Binder variants against a DUF192 domain-containing protein

Target, a DUF192 domain-containing protein: MNHSDFKIGCEFTTLVGRWRCTDIGTRTIVAIRIDLVETRTIVDGHPVRRYLTQDEAELEGWFNGPPYVLAKVVFDEDGILECEPVRSGD

Starting minibinder: SMADALKELLKGYKVNAVKVKVSKETGTVLFPIAAKDENGEPLNISQVVNSLDEAKELFKEVGISEDLIFIEDVDKDFKKYLQ

Folding the sequences together gives this model.
């Protein structure tokens, strides 16, 4: 993809997974990962890993913002070239 | 305790935001916490408690700034996630 292809709220993929654009800079874009969210939950005093699907994470509000709770990832010019648009039927 | 476990998990992390969801039906509370360490490595915590008062006491004990805490009421119930 090119920088001009991005809009806030658009979804795209990389080899890592699926993303949603949250901000657009002059030469960069900012996104959060949406296909999988790794969390910790305290169960009986111990942290347990949970992996939330996109639907589960949406339900828990992980993608809501501003403010966004998930860590944002900046895609520079090289990172943008590795992005692919979401295909029909994905 | 849950507070002690949260403090231990958050060692070396700075909390970004906490978006607290309060069930209108039961008063159960879900709160996602997102944090980053000094290298930018993320830590995500998802927790359910019985009440907003319990959540607020946890935030005070853990040391989460009120400026980072956002509260909304929702039509969902989180009772099944209590453990």
């Amino acid at each position: 993809m090119n920088h001009s292809d991005f809009k806030i709220g658009c979804e795209f993929t990389t080899l890592v997974g699926r993303w949603r654009c949250t901000d657009i800079g002059t030469r960069t874009i900012v996104a959060i990962r949406i296909d999988l969210v790794e969390t910790r939950t305290i169960v009986d005093g111990h942290p347990v890993r949970r992996y939330l699907t996109q639907d589960e994470a949406e339900l828990e509000g992980w993608f809501n913002g501003p403010p966004y709770v998930l860590a944002k990832v900046v895609f520079d010019e090289d990172g943008i070239l590795e992005c692919e648009p979401v295909r029909s039927g994905d | 305790s849950m507070a002690d476990a949260l403090k231990e998990l958050l060692k070396g992390y700075k909390v970004n935001a906490v978006k607290v969801k309060v069930s209108k039906e039961t008063g159960t509370v879900l709160f996602p916490i997102a944090a980053k360490d000094e290298n930018g490595e993320p830590l995500n915590i998802s927790q359910v408690v019985n009440s907003l008062d319990e959540a607020k006491e946890l935030f005070k004990e853990v040391g989460i700034s009120e400026d980072l805490i956002f509260i909304e009421d929702v039509d969902k119930d989180f009772k099944k996630y209590l453990q």

All structures and outcomes here were predicted by computation, and none was tested experimentally.

1. The binder's swaps were L to G at position 9 and N to R at position 44. L9 had rested against target I42 and P47, while N44 had paired backbones with target R40, hydrogen-bonded to the E38 backbone and touched T39 and W62. The variant was predicted to bind less strongly than the start, which remained the running best. R44 kept those contacts and added target L70, but G9 only grazed P47, so lost hydrophobic packing was the likelier cause.

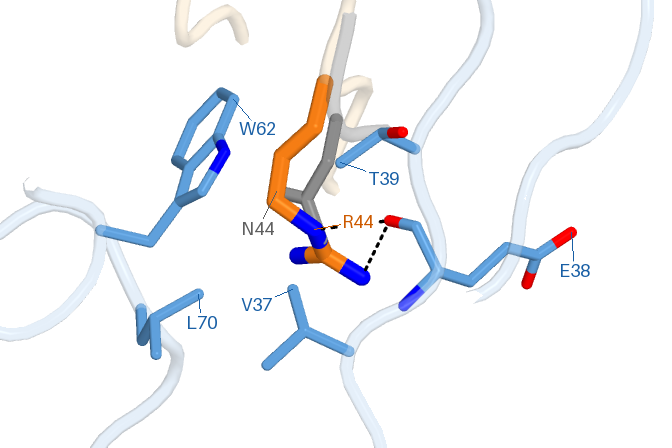
N to R at position 44, with the old side chain gray, the new one orange, and target residues including T39, W62 and L70 blue. Throughout, dashed lines are the polar contacts of just the one model drawn; some don't hold up in repeat predictions, and the text doesn't count them.

2. K to W at position 21 came with S to Y at position 46. Binder K21 had touched target E60; S46 had hydrogen-bonded to that glutamate and, through its backbone, to target R40 and T41. The pair was predicted to weaken binding and was dropped. No reliable pose emerged, though tyrosine may have been too bulky for the serine's place.

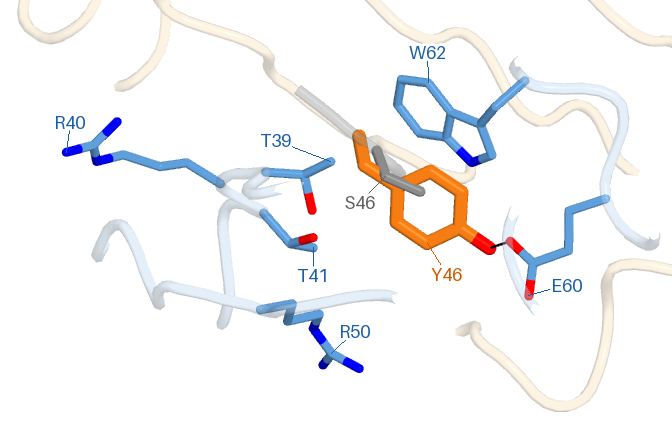
S to Y at position 46, with target T39, R50, E60 and W62.

3. This variant combined L to Y at position 9, K to A at position 19 and L to A at position 43. Binder L9 had covered target I42 and P47, K19 had hydrogen-bonded to the target P67 backbone, and L43 had brushed target R40. The modelled interface bound far worse, leaving the running best unchanged. The binder could not be placed with confidence, so contacts offered no explanation.

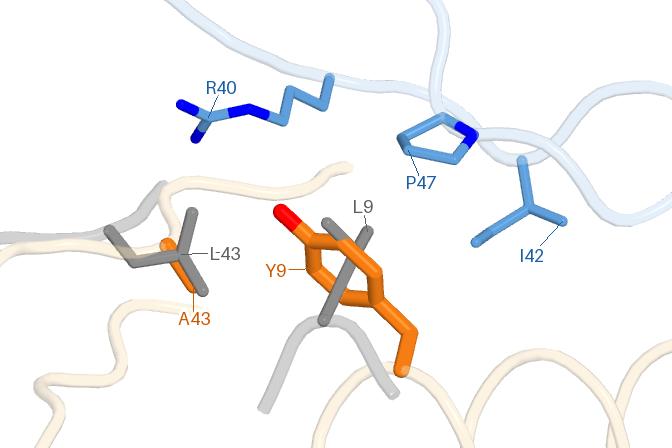
L to Y at position 9 and L to A at position 43, with target R40, I42 and P47.

4. The swaps were L to I at position 9, S to L at position 46 and F to R at position 70. Binder L9 had touched target I42 and P47, S46 had bonded to target E60, and F70 had no steady partner. The variant was expected to bind less strongly and was set aside. I9 lost target I42, and R70 skimmed target P67. L46 packed against target T39, L52 and W62 but could not bond to E60, which binder Y81 now did. The new contacts apparently did not repay the losses.

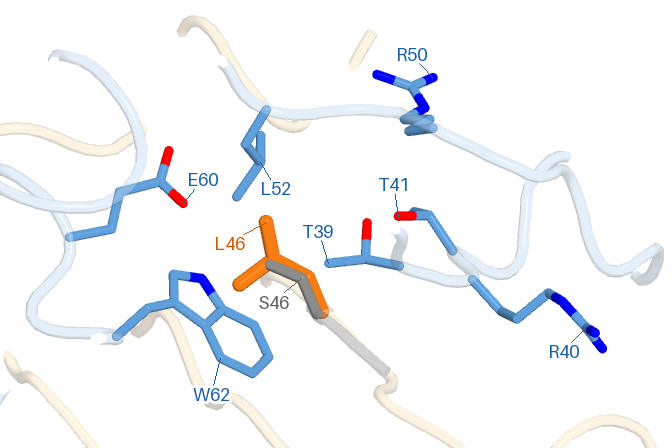
S to L at position 46, with target T39, L52, E60 and W62.

5. K to V at position 19, K to R at position 21 and N to D at position 44 were made together. The old residues had met target P67, target E60 and the target strand around T39, respectively. In the computational screen, these swaps were predicted to weaken binding greatly, and none was kept. The pose was uncertain. Added negative charge might have suited this acidic target poorly, but the aspartate was not tested alone.

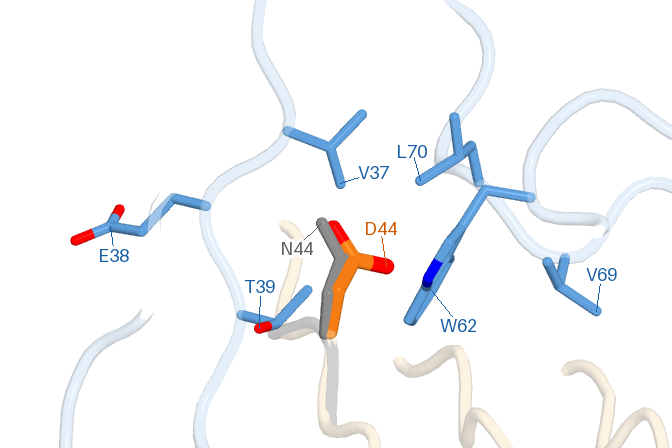
N to D at position 44, laid onto the earlier design's pose, with target E38, T39 and W62.

6. S to E at position 46 accompanied Q to N at position 47. Binder S46 had bonded to target E60, and Q47 had touched target I42 and bonded to its backbone. The interface was predicted to bind worse, so the start stayed. N47 held I42 and added a bond to target T41. E46 gained a salt bridge to target R50 and a bond to target W62, but sat close to E60. Repulsion between the carboxylates plausibly outweighed the gains.

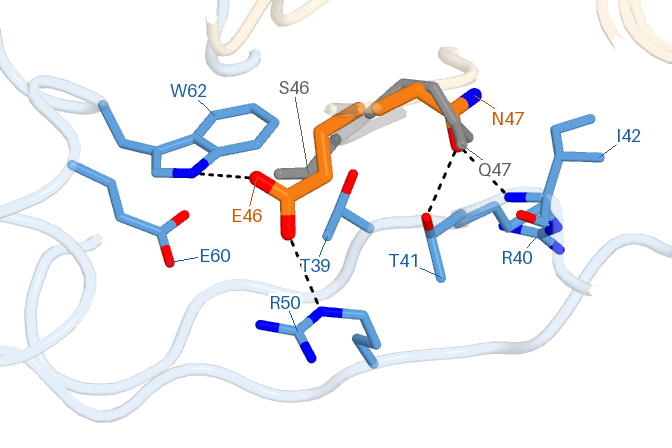
S to E at position 46 and Q to N at position 47, with target T41, I42, R50, E60 and W62.

7. The variant carried K to Y at position 21, I to K at position 33 and L to M at position 43. Binder K21 had lain against target E60, while I33 and L43 had only brushed target W62 and R40, respectively. It was predicted to bind much less strongly and was discarded. No dependable pose was found; a charge replacing a hydrophobic strand residue may have disturbed the binder's own fold.

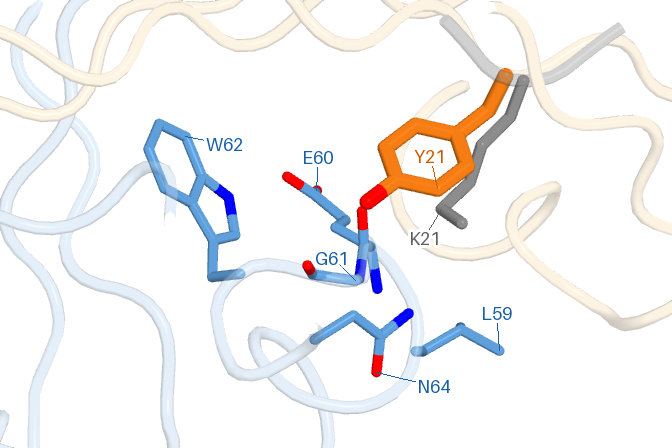
K to Y at position 21, laid onto the earlier design's pose, with target L59, E60 and W62.

8. The swaps were L to E at position 30, I to W at position 45 and Q to I at position 47, whose old side chains had met target E60, R40 and I42, respectively. They were predicted to weaken binding sharply and were not retained. The placement was unresolved. A glutamate facing target E60 and loss of the glutamine's hydrogen bond were both possible costs.

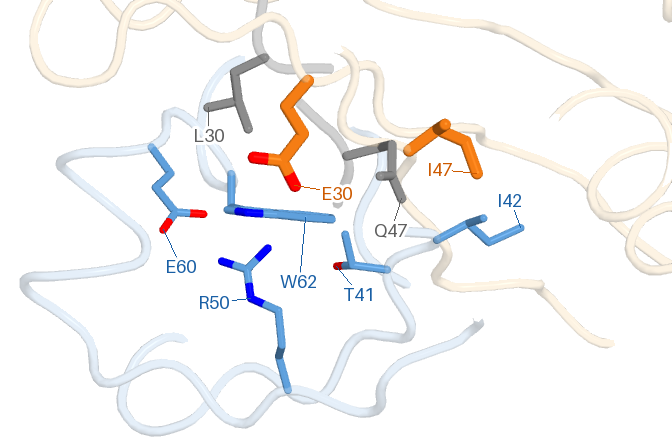
L to E at position 30 and Q to I at position 47, with target I42, R50 and E60.

9. V to Y at position 18 joined K to N at position 21 and Q to L at position 47. Binder V18 had no steady contact, K21 had touched target E60, and Q47 had bonded to the target I42 backbone. The computed interface bound worse, and the running best stood. Y18 found no lasting partner, N21 bonded to the target E60 backbone, and L47 scarcely reached I42. The pose shifted, separating binder L6, L9 and L30 from target I42, P47 and E60, respectively. Q47 may have helped hold the binder in place.

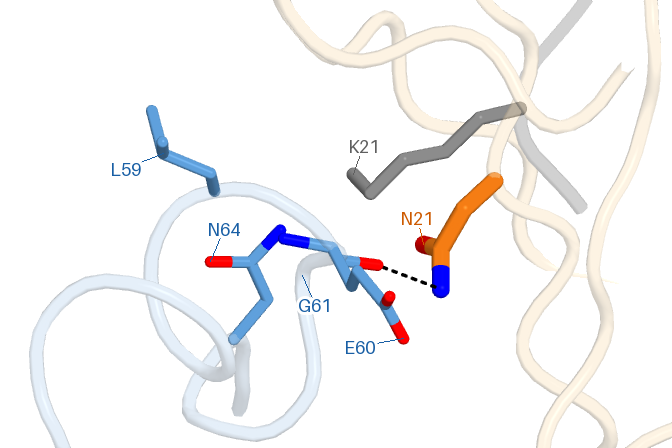
K to N at position 21, with target L59, E60, G61 and N64.

10. N to S at position 16 was paired with N to H at position 44. Binder N16 had grazed target V69, and N44 had engaged target E38, T39, R40 and W62. The variant was expected to bind about as strongly and was not adopted. S16 made no steady contact. H44 kept the backbone pairing and packing, reached target L70, and bonded to the backbone of target V69 instead of E38, seemingly an even trade.

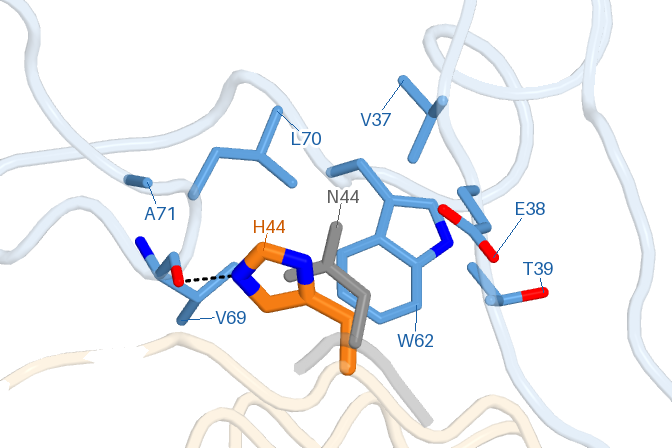
N to H at position 44, with target E38, W62, V69 and L70.

11. The swaps were L to F at position 6 and L to I at position 30, where the leucines had touched target I42 and E60, respectively. The screen predicted essentially unchanged binding, and the start remained the running best. Both new residues kept the same partners, suggesting that these sites tolerated other hydrophobic shapes. Extra backbone bonds to target T39 brought no evident benefit.

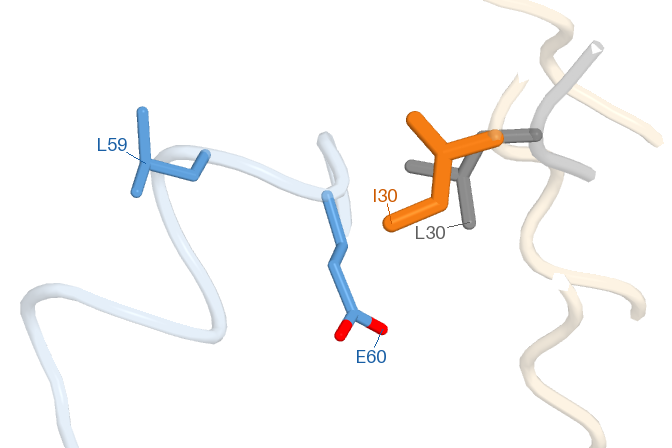
L to I at position 30, with target L59 and E60.

12. I to Q at position 45 came with S to Y at position 46. Binder I45 had lain along target R40, and S46 had bonded to target R40, T41 and E60. For this variant, the interface was predicted to bind worse, and neither swap was kept. There was no trustworthy pose. Tyrosine was again a suspect, although the polar glutamine could also have cost packing.

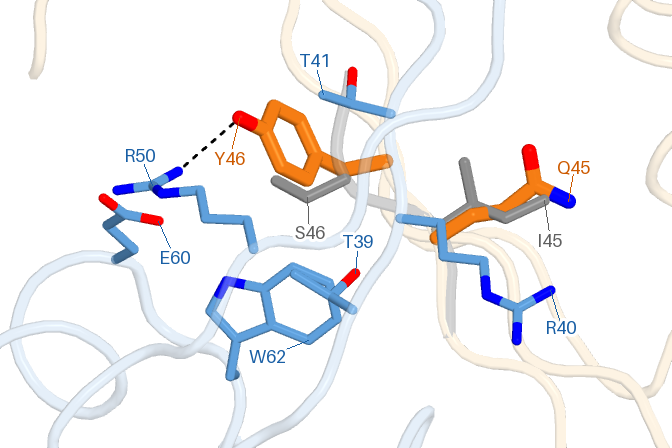
S to Y at position 46 and I to Q at position 45, with target R40, T41 and E60.

13. The variant combined A to V at position 17 and K to E at position 19. Binder A17 had lightly touched target V69, and K19 had bonded to the target P67 backbone. It was predicted to bind more strongly and became the running best, carrying both swaps forward. V17 still only grazed V69, while E19 bonded to target N64. Binder A34 gained packing with target W62, and binder Q47 and Y81 bonded to target T41 and E56, though N44 lost its bond to target E38. The gain may have come from a general settling of the interface, with neither swap isolated.

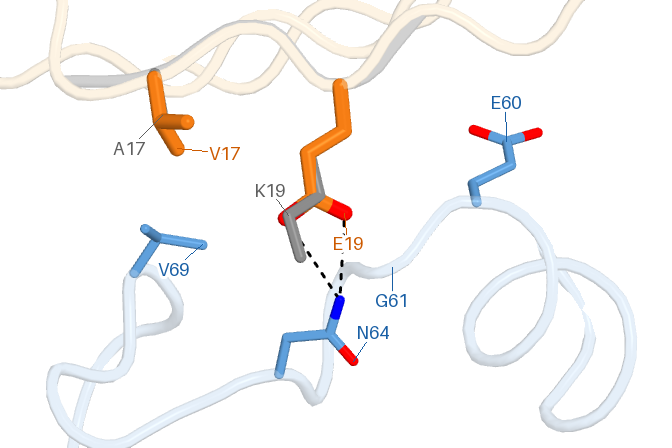
K to E at position 19 and A to V at position 17, the old binder laid onto the new pose, with target N64 and V69.

14. A to I at position 34 and Q to I at position 83 were added. Binder A34 had nestled against target W62 and V69, and Q83 against target V43. The pair was predicted to weaken binding greatly and was dropped. Both isoleucines kept the same partners, so the contacts did not explain the loss.

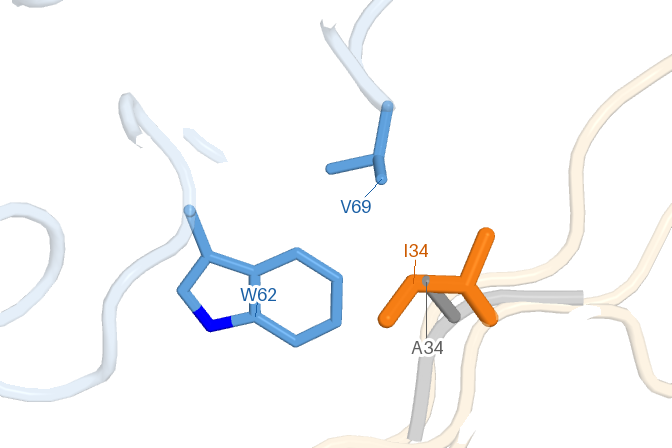
A to I at position 34, with target W62 and V69.

15. The swaps were V to K at position 22 and S to Y at position 46. Binder V22 had no steady target contact, while S46 in the running best had bonded to both target R50 and E60. The modelled interface bound far worse, and the running best held. No pose was reliable. Tyrosine had now appeared in three losing variants with different companions, consistent with a preference for a small polar residue.

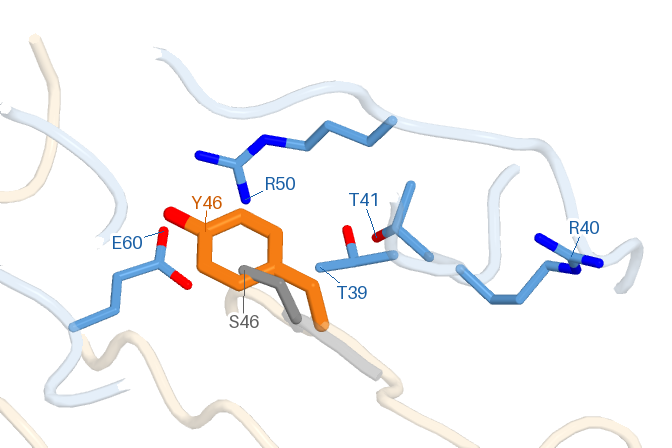
S to Y at position 46, laid onto the earlier design's pose, with target T39, R50 and E60.

16. L to A at position 6 accompanied A to K at position 34. Binder L6 had covered target I42, and A34 had met target W62 and V69. The variant was expected to bind much less strongly and was discarded. Its placement was uncertain. As with isoleucine, a larger residue at position 34 may have fitted poorly, and shortening L6 probably removed packing too.

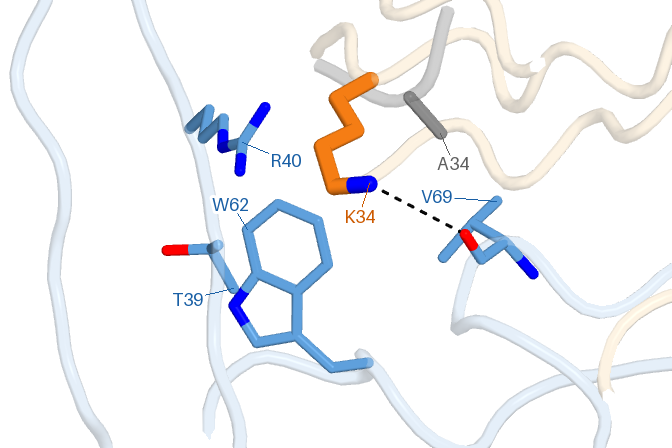
A to K at position 34, with target T39, W62 and V69.

17. The swaps were E to K at position 19, restoring the original residue, K to L at position 21 and P to K at position 32. Binder E19 had bonded to target N64, K21 had touched target E60, and P32 had rested on target E60 and W62. Together they were predicted to strengthen binding greatly, giving a new running best. K32 lay across target E60, W62 and V69 and bonded to the E60 backbone. K19 bonded to the backbones of target N64 and P67 and touched V69, while L21 hardly met E60. Binder V17, P42 and L43 gained packing on target P67, A71 and R40, respectively, though a few contacts elsewhere lapsed. Lysine plausibly suited this loop because its hydrocarbon stem could cover nonpolar side chains while its amine reached backbone carbonyls, but no swap could be credited alone.

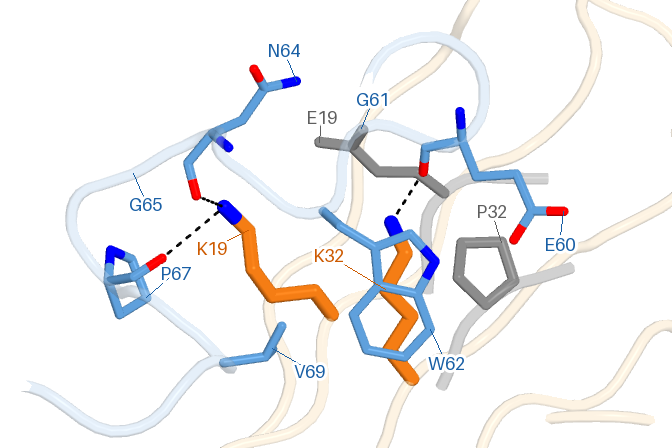
P to K at position 32 and E to K at position 19, with target E60, W62, N64, P67 and V69.

The best design overall was variant 17, which differed from the start by A to V at position 17, K to L at position 21 and P to K at position 32: SMADALKELLKGYKVNVVKVLVSKETGTVLFKIAAKDENGEPLNISQVVNSLDEAKELFKEVGISEDLIFIEDVDKDFKKYLQ

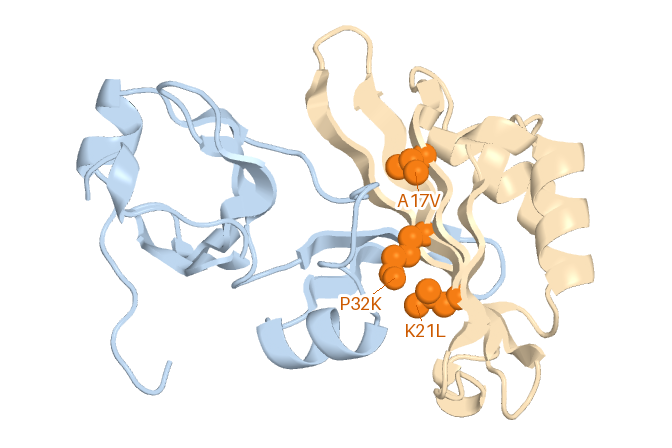
The final complex, with the target pale blue, the binder pale orange and side chains that differ from the start as orange spheres.

The predictions favored a binder strand, positions 44 to 47, paired with the target strand from T39 to I42. Binder position 44 accepted asparagine or histidine, 45 did best as isoleucine against target R40, 46 as a small hydrogen-bonding serine, and 47 as glutamine reaching the target I42 backbone. Hydrophobic helix residues, binder A5 and L9, covered target I42 and P47.

Along the target stretch from E60 to V69, the predictions favored binder lysines at 19 and 32 together with valine at 17, leucine at 21, a hydrophobic residue at 30 and a small alanine at 34. They disfavored variants that enlarged binder position 34 or 46, put an acidic side chain at 30 or 46 near target E60, trimmed the helix leucines to alanine or glycine, or made 47 hydrophobic. Every variant held several swaps, so these single-position preferences remained inferences.